Sequence changes in a minibinder modeled against a Streptomyces repressor-like protein

The target is the tetracyclin repressor-like C-terminal domain-containing protein from Streptomyces sp. CS147.

Target sequence: MLDSEGHSLGLDGLGEGDVLVEPLGQTGGDRQQLAAAVRAFHRQASGSAHFARLVSIEAATDSPRLEFLYALIEPVNDAVRPLFDRLAADGTLRPMPWYVFHFLITGSCGLYGQLPLARRLGRPDETNGTAEADLLAGLVLAACFTGEPPASV

Starting minibinder sequence: MAKKFKKLLKKLEENPDDPNANDFDFIFSFMSEMMELLSEIDDLSDEEIEEIAKLARKEYKPQKKKLTNKVYYKFYKKLIKLYLKAKKKK

Structure prediction before any mutation:
């Protein structure tokens, strides 16, 4: 894919992906995919202290750098938003606008960019970041789902 | 800085992921790495950064119906290449 013919998805190759090949490797339906995305986000954010700080700083100012930040986010939002829309429409998720959901999912990850404050609030120095991320994702999923969210896989 | 972007591009080229899968762990890992590199960019103006983002989004928009590893790689590879090209002109 990323070799010299990496654009065999080519300049035009990306258009073909929308017809011929359904996403393989997807597990479960919309519920499972949305929960997996939330859990994956929290796991990755827990390993990237700069990510949370960058988002807070760059997202707060309507500047050219925000355009770059959004370019990184947009493809993921385009993939996740249809899952959210369907689950909200059928009552699986509590009713809320997409932007509220986005910030509900991502907001608690701000702690990873604020570790000095988290320490003053009682976060241990030897916190297991993976377990912490799983806890936060589970709490956010429980808040968003009207019933029990999918179990972790 | 340019070295870090070249390393990331190489990592993308060597990744054996199924190009048609949605691997959110993989996708968010690369997003996080790109965001960290963005925070370290100090050799391009804000206008150059905006132009790179707009050009990459132009190429992405026709394919945004489904996010697969294949679509994600191509989009991020384009961003990295645009950065490296802009850096080279300085």
């Amino acid at each position: 894919m990323l070799d010299s013919e990496g654009h065999s998805l080519g300049l035009d190759g990306l258009g073909e992906g929308d017809v011929l090949v359904e996403p393989l490797g997807q597990t479960g339906g919309d519920r499972q995919q949305l929960a997996a995305a939330v859990r994956a986000f929290h796991r990755q954010a827990s390993g990237s202290a700069h990510f949370a700080r960058l988002v807070s700083i760059e997202a707060a100012t309507d500047s050219p750098r925000l355009e770059f930040l959004y370019a990184l986010i947009e493809p993921v939002n385009d993939a996740v938003r249809p899952l959210f829309d369907r689950l909200a429409a059928d009552g699986t998720l509590r009713p809320m606008p997409w932007y509220v959901f986005h910030f509900l999912i991502t907001g608690s990850c701000g702690l990873y960019g604020q570790l000095p404050l988290a320490r003053r609030l009682g976060r241990p120095d030897e916190t297991n970041g993976t377990a912490e991320a799983d806890l936060l994702a589970g709490l956010v999923l429980a808040a968003c789902f009207t019933g029990e969210p999918p179990a972790s896989v | 800085m340019a070295k870090k972007f070249k390393k990331l591009l190489k990592k993308l080229e060597e990744n054996p992921d199924d190009p048609n899968a949605n691997d959110f762990d993989f996708i968010f890992s690369f997003m996080s790495e790109m965001m960290e590199l963005l925070s370290e960019i100090d050799d391009l103006s804000d206008e150059e950064i905006e132009e790179i983002a707009k050009l990459a989004r132009k190429e992405y928009k026709p394919q945004k119906k489904k996010l697969t590893n294949k679509v994600y790689y191509k989009f991020y590879k384009k961003l990295i290449k645009l950065y490296l090209k802009a850096k080279k002109k300085k």

All structures and effects on binding described here are computed, and none has been tested by experiment.

The first mutant combines N22L and E50K and ranks about the same as the starting sequence, which remains the working design. Binder position 22, in a loop, only grazes the target as either asparagine or leucine. In helix 3, E50 lies against the target's P64 and E67, whereas K50 reaches only E67. Lysine might seem a natural partner for that glutamate, but no salt bridge appears.

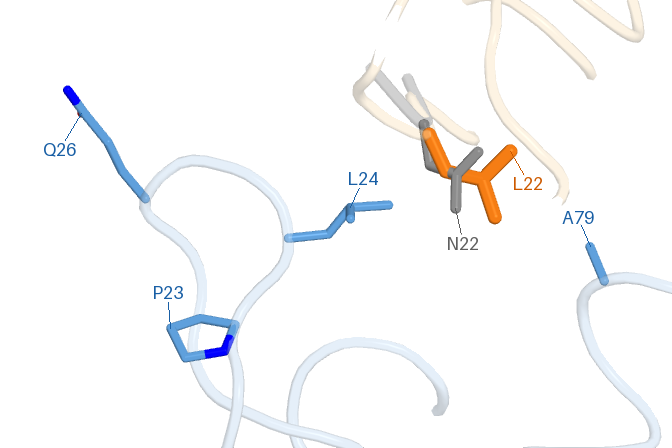
The N22L site with target P23, L24, Q26 and A79, showing the old side chain in gray, the new one in orange and target residues in blue. These views use one predicted model apiece and draw its polar contacts as dashes; the text goes by what most predictions agree on, which may be fewer bonds.

Together, E59M, Y73F and L79Y are predicted to impair binding and are discarded. Binder positions 59 and 73 have no lasting hold on the target before or after. In helix 4, L79 rests on the target's F68, and the larger tyrosine adds A71, L72 and a hydrogen bond to the F68 backbone. However, the binder repositions, and its L38 loses a backbone hydrogen bond to target R65. The added bulk may disturb the fit of helix 2.

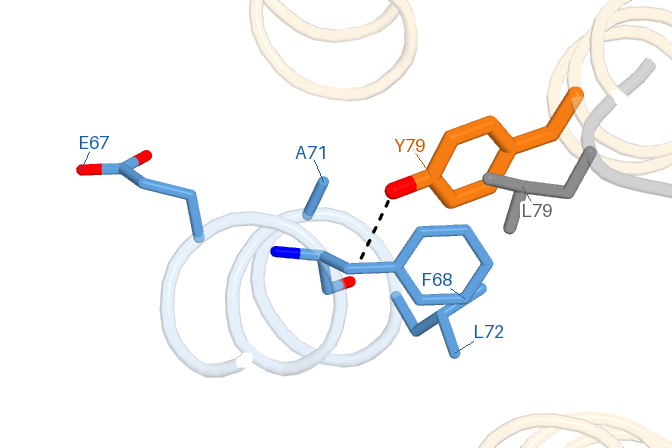
L79Y with target E67, F68, A71 and L72.

The mutant carrying M35L and K61H is a poorer predicted binder, so the working design stays. M35, in helix 2, sits in a hydrophobic patch formed by the target's F51, L54, V55, L69 and L72. The shorter, branched leucine keeps these neighbors except V55. In helix 3, histidine gives up the faint contact of K61 with target E74. The binding position also changes, and neither mutation can be singled out as the cause.

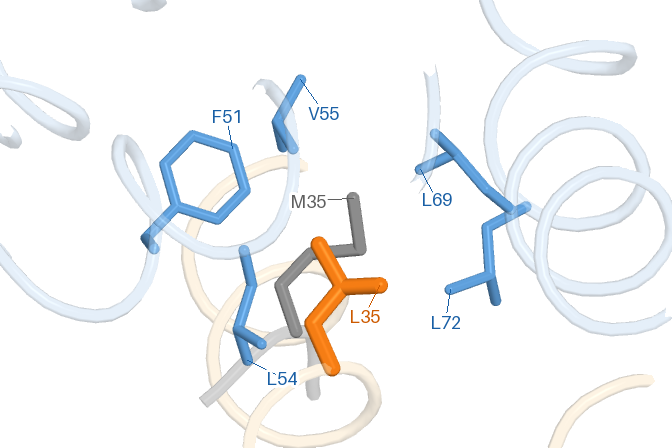
M35L among target F51, L54, V55, L69 and L72.

With A53S, K70R and Y72Q, predicted binding is essentially unchanged, and none is kept. Serine is small enough to take the place of alanine where helix 3 meets the target's E67 and F68. Binder position 70 stays clear of the target. In helix 4, Y72 leans on target V76, whereas glutamine merely brushes P75 and V76, which suggests that the aromatic ring is dispensable.

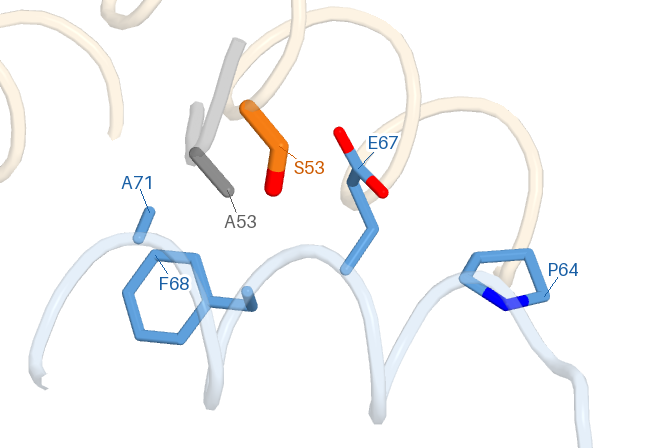
A53S with target P64, E67, F68 and A71.

F24Y, K61H and F75H together are predicted to improve binding, and this mutant becomes the working design. In helix 2, F24 contacts the target's A37 and V80, while Y24 lies over A36 and A37 as the binder settles differently. In helix 4, histidine preserves the contact of F75 with target P75 and turns a nonpolar contact with A71 into a hydrogen bond to its backbone. A ring that can also donate a hydrogen bond plausibly suits this site, although its contribution is not isolated. H61 again makes no persistent contact.

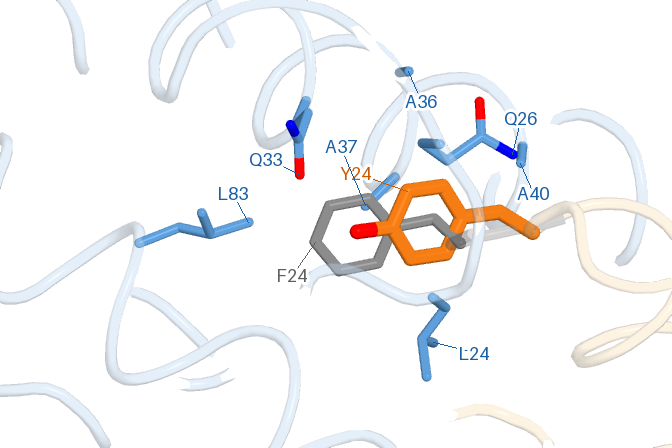
F24Y with target L24, Q26, Q33, A36, A37, A40 and L83.

S32H alone makes no appreciable difference to the ranking and is not adopted. In helix 2, S32 hydrogen bonds to the target's Q44 and adjoins F51. Histidine bonds to the Q44 backbone, stays beside F51 and extends to A45, while the binder's M35 loses touch with target V55. The site appears to accept either a small or a larger hydrogen-bonding side chain.

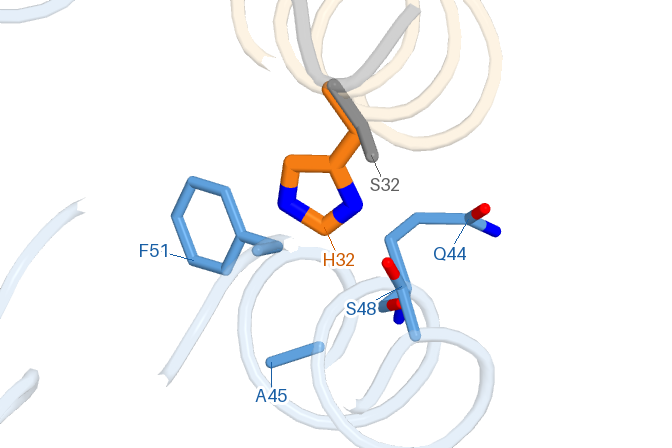
S32H with target Q44, A45, S48 and F51.

The combination of D23E, K54R and L79Y ranks far worse than the working design and is dropped. Binder loop position 23 engages the target in neither form, and arginine in helix 3 forfeits the contact of K54 with target E67. Y79 again adds target L72 and a hydrogen bond to the F68 backbone, and again the binder moves. Both mutants containing it rank worse, which hints that tyrosine is too large here, though both also carry other mutations.

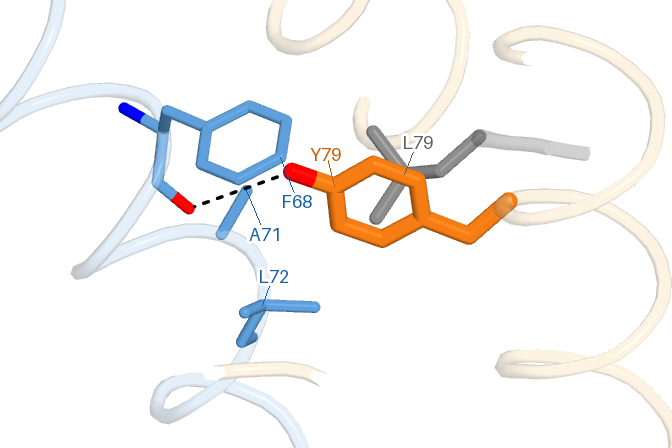
L79Y beside target F68, A71 and L72.

Pairing D18N with M35L gives a better predicted binder, and both enter the working design. Binder loop residue 18 has no regular partner on the target, though asparagine removes a negative charge. L35 retains the target's F51, L69 and L72 but lets go of V55 and I73, and the binder's E36 loses its hydrogen bond to target S48. These contacts do not explain the gain. Since M35L earlier appeared in a poorer mutant, its effect may depend on the surrounding sequence, or the accompanying mutations may decide the outcome.

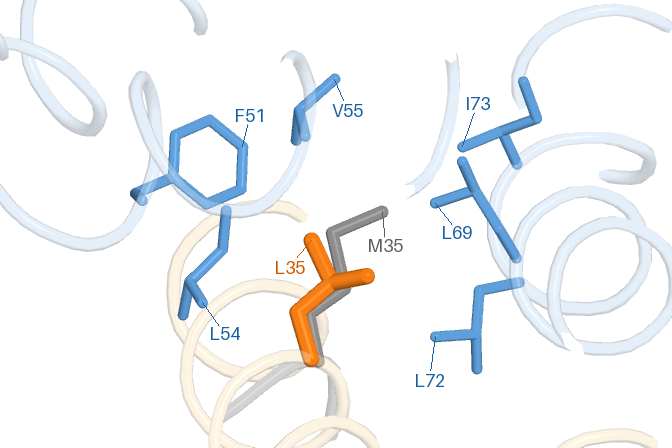
M35L with target F51, L54, V55, L69, L72 and I73.

S29L with Y76P ranks far worse, and the pair is rejected. No reliable bound arrangement is predicted, so new contacts cannot be described. Beforehand, S29 in helix 2 only skims the target's Q44, while Y76 in helix 4 lies against target L72 and hydrogen bonds to its backbone. Proline cannot make that bond and tends to break helices, making it the likelier cause, although S29L may contribute.

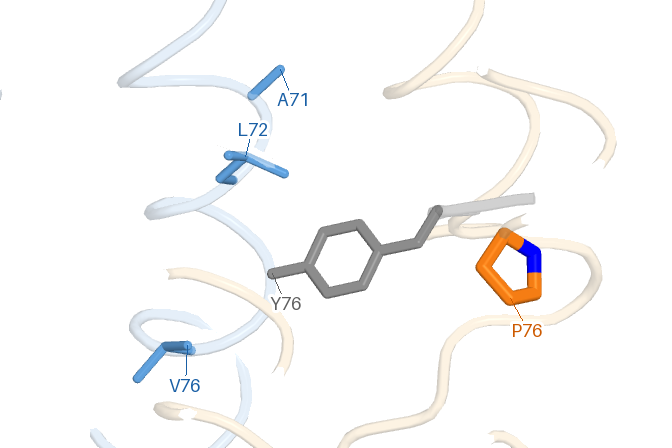
The Y76P site with target A71, L72 and V76.

L38R, R57E and Y72F are jointly predicted to impair binding severely and are not carried forward. In helix 2, L38 contacts the target's F68 and makes a backbone hydrogen bond to R65. Arginine gains a salt bridge with target E58 but loses that bond and brings positive charge close to R65. In helix 3, R57 forms salt bridges with target E67 and E74, and glutamate replaces them with a like charge near E74. Binder F72 keeps target P75 and adds L24 and V76. The two charge clashes are plausible causes, but their effects cannot be separated.

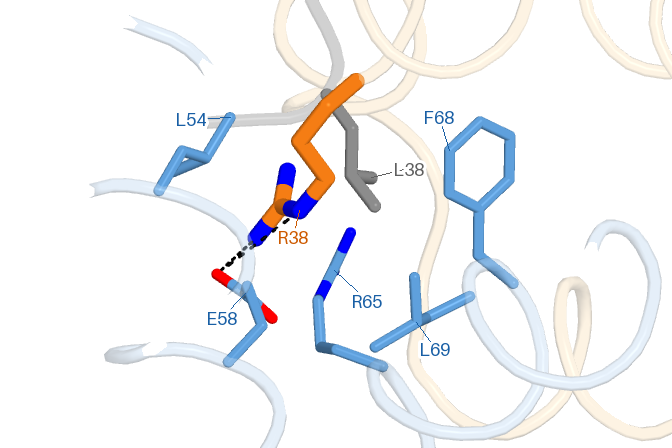
L38R with target L54, E58, R65, F68 and L69.

The single mutation N69S ranks worse, leaving the working design as it is. Neither side chain at this helix 4 position has a consistent target contact. Even so, the binder is displaced, and its Y60 and L67 lose their hold on target D78. Residue 69 lies near the start of its helix and may influence how that helix is set, an indirect effect that the contacts cannot confirm.

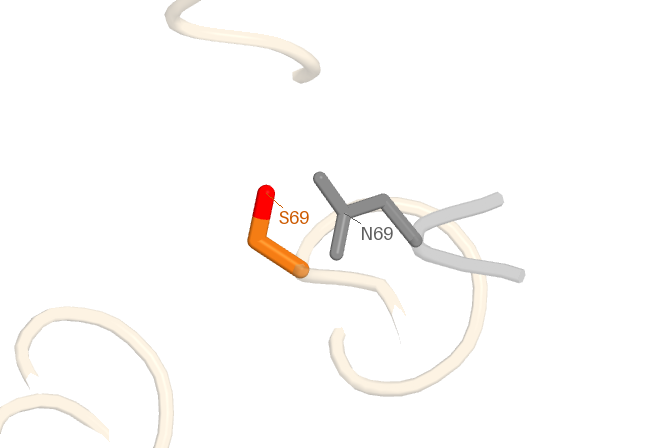
N69S, with the old binder superimposed on the new pose and no target residue near enough to draw.

R57N on its own yields a poorer predicted binder and is set aside. The binder's arginine bridges the target's E67 and E74 while lying along Y70 and A71. Short, neutral asparagine only faintly contacts E67, A71 and E74, and forms no salt bridge. Taken with the mutant containing R57E, this suggests that the acidic patch favors a long, positively charged side chain.

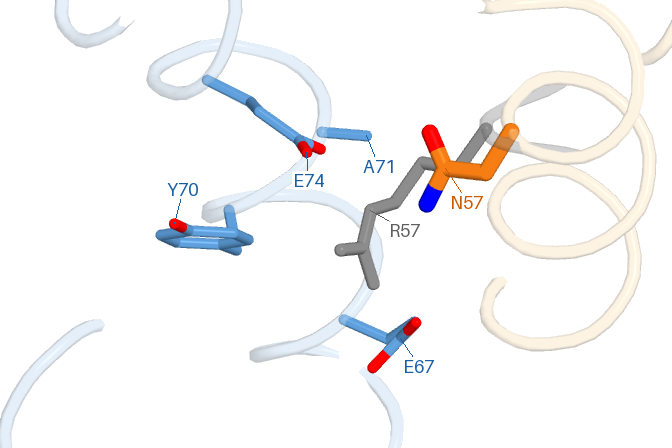
R57N with target E67, Y70, A71 and E74.

Y72I is predicted to improve binding and joins the working design. Both tyrosine and isoleucine at this helix 4 position rest against the target's P75, so no new contact accounts for the improvement. The binder does reorient, and a compact hydrophobic side chain may let it sit more comfortably. This agrees with the earlier indication that an aromatic ring is unnecessary here.

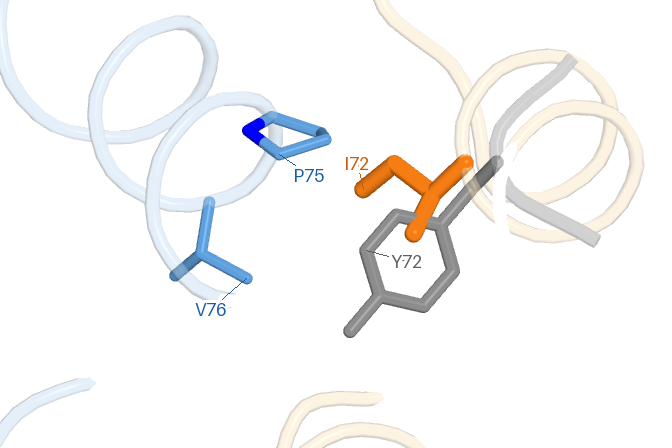
Y72I beside target P75 and V76.

Introducing D46Y and A53I, both in helix 3, is predicted to impair binding, and neither is retained. Tyrosine keeps the contact of D46 with the target's P64 but gives up a salt bridge with R65. Isoleucine at position 53 adds target A71 to E67 and F68, yet the binder's E50 and K54 come away from E67. The lost charge pair, or crowding where alanine and serine both fit, could explain the result.

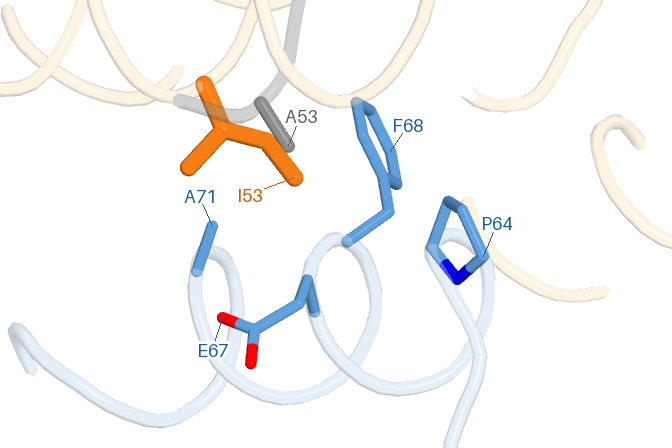
A53I with target P64, E67, F68 and A71.

The mutant with N22L, M31I and E50Y ranks better and becomes the working design. Binder L22 makes only a glancing contact with the target's A79. In helix 2, I31 keeps the contact of methionine with target L72 but not with I73. Y50 lies against target P64 and E67, as glutamate did, without placing a negative charge beside E67. That relief may help, but E50K also removed the charge and brought no gain alongside N22L. The ring's contact with P64, which lysine lacked, or M31I may therefore matter.

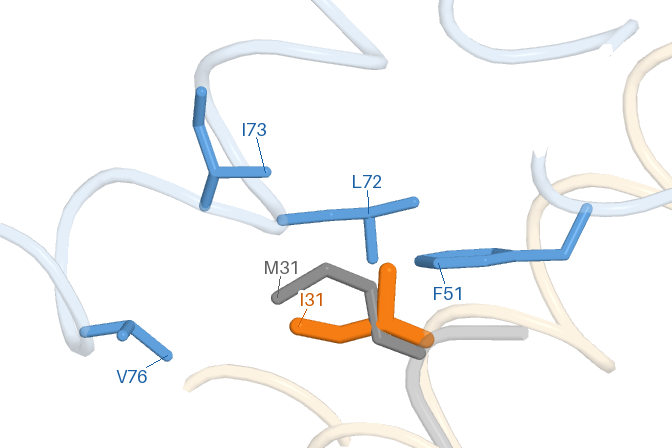
M31I with target F51, L72, I73 and V76.

This last working design is the best overall. It carries D18N, N22L, F24Y, M31I, M35L, E50Y, K61H, Y72I and F75H, ranks far better than the starting sequence and has a confidently predicted interface.

Final minibinder sequence: MAKKFKKLLKKLEENPDNPNALDYDFIFSFISEMLELLSEIDDLSDEEIYEIAKLARKEYHPQKKKLTNKVIYKHYKKLIKLYLKAKKKK

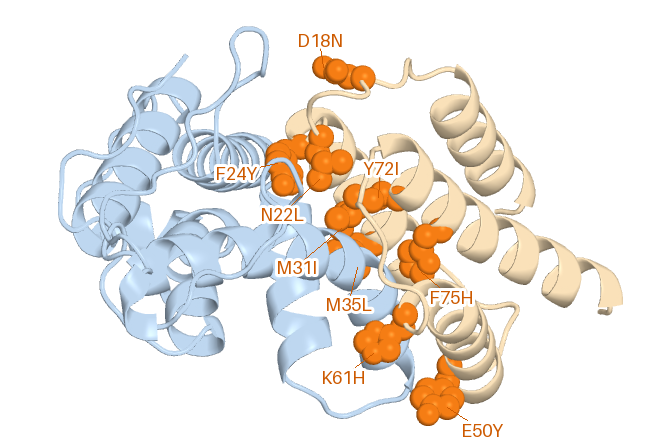
The whole final complex, with the target in pale blue, the binder in pale orange and side chains that differ from the start as orange spheres.

For this target, the predictions favor a hydrophobic center bordered by matched polar groups. On binder helix 2, aromatic residues at 24 and 28 cover the target's A37, A40, F41, V76 and V80, while aliphatic residues at 31, 34, 35 and 38 meet F51, F68, L69 and L72. Binder D25 pairs with target R43, and a hydrogen-bonding residue at 32 serves Q44. On helix 3, the clearest preference is for arginine at 57, between target E67 and E74. The best design also has tyrosine at 50 against target P64, a small residue at 53 and Y60 bonded to target D78. On helix 4, isoleucine at 72 is favored beside target P75, H75 and Y76 bond to the target backbone, and leucine at 79 fits against target F68.

The predictions argue against removing the positive charge at binder position 57 or changing N69 to serine. Less certainly, because these mutations came in groups, they disfavor proline at 76, arginine at 38, tyrosine at 79, loss of the aspartate at 46 and bulk at 53. Added contacts alone are a poor guide here, since several mutants gain them and still rank worse.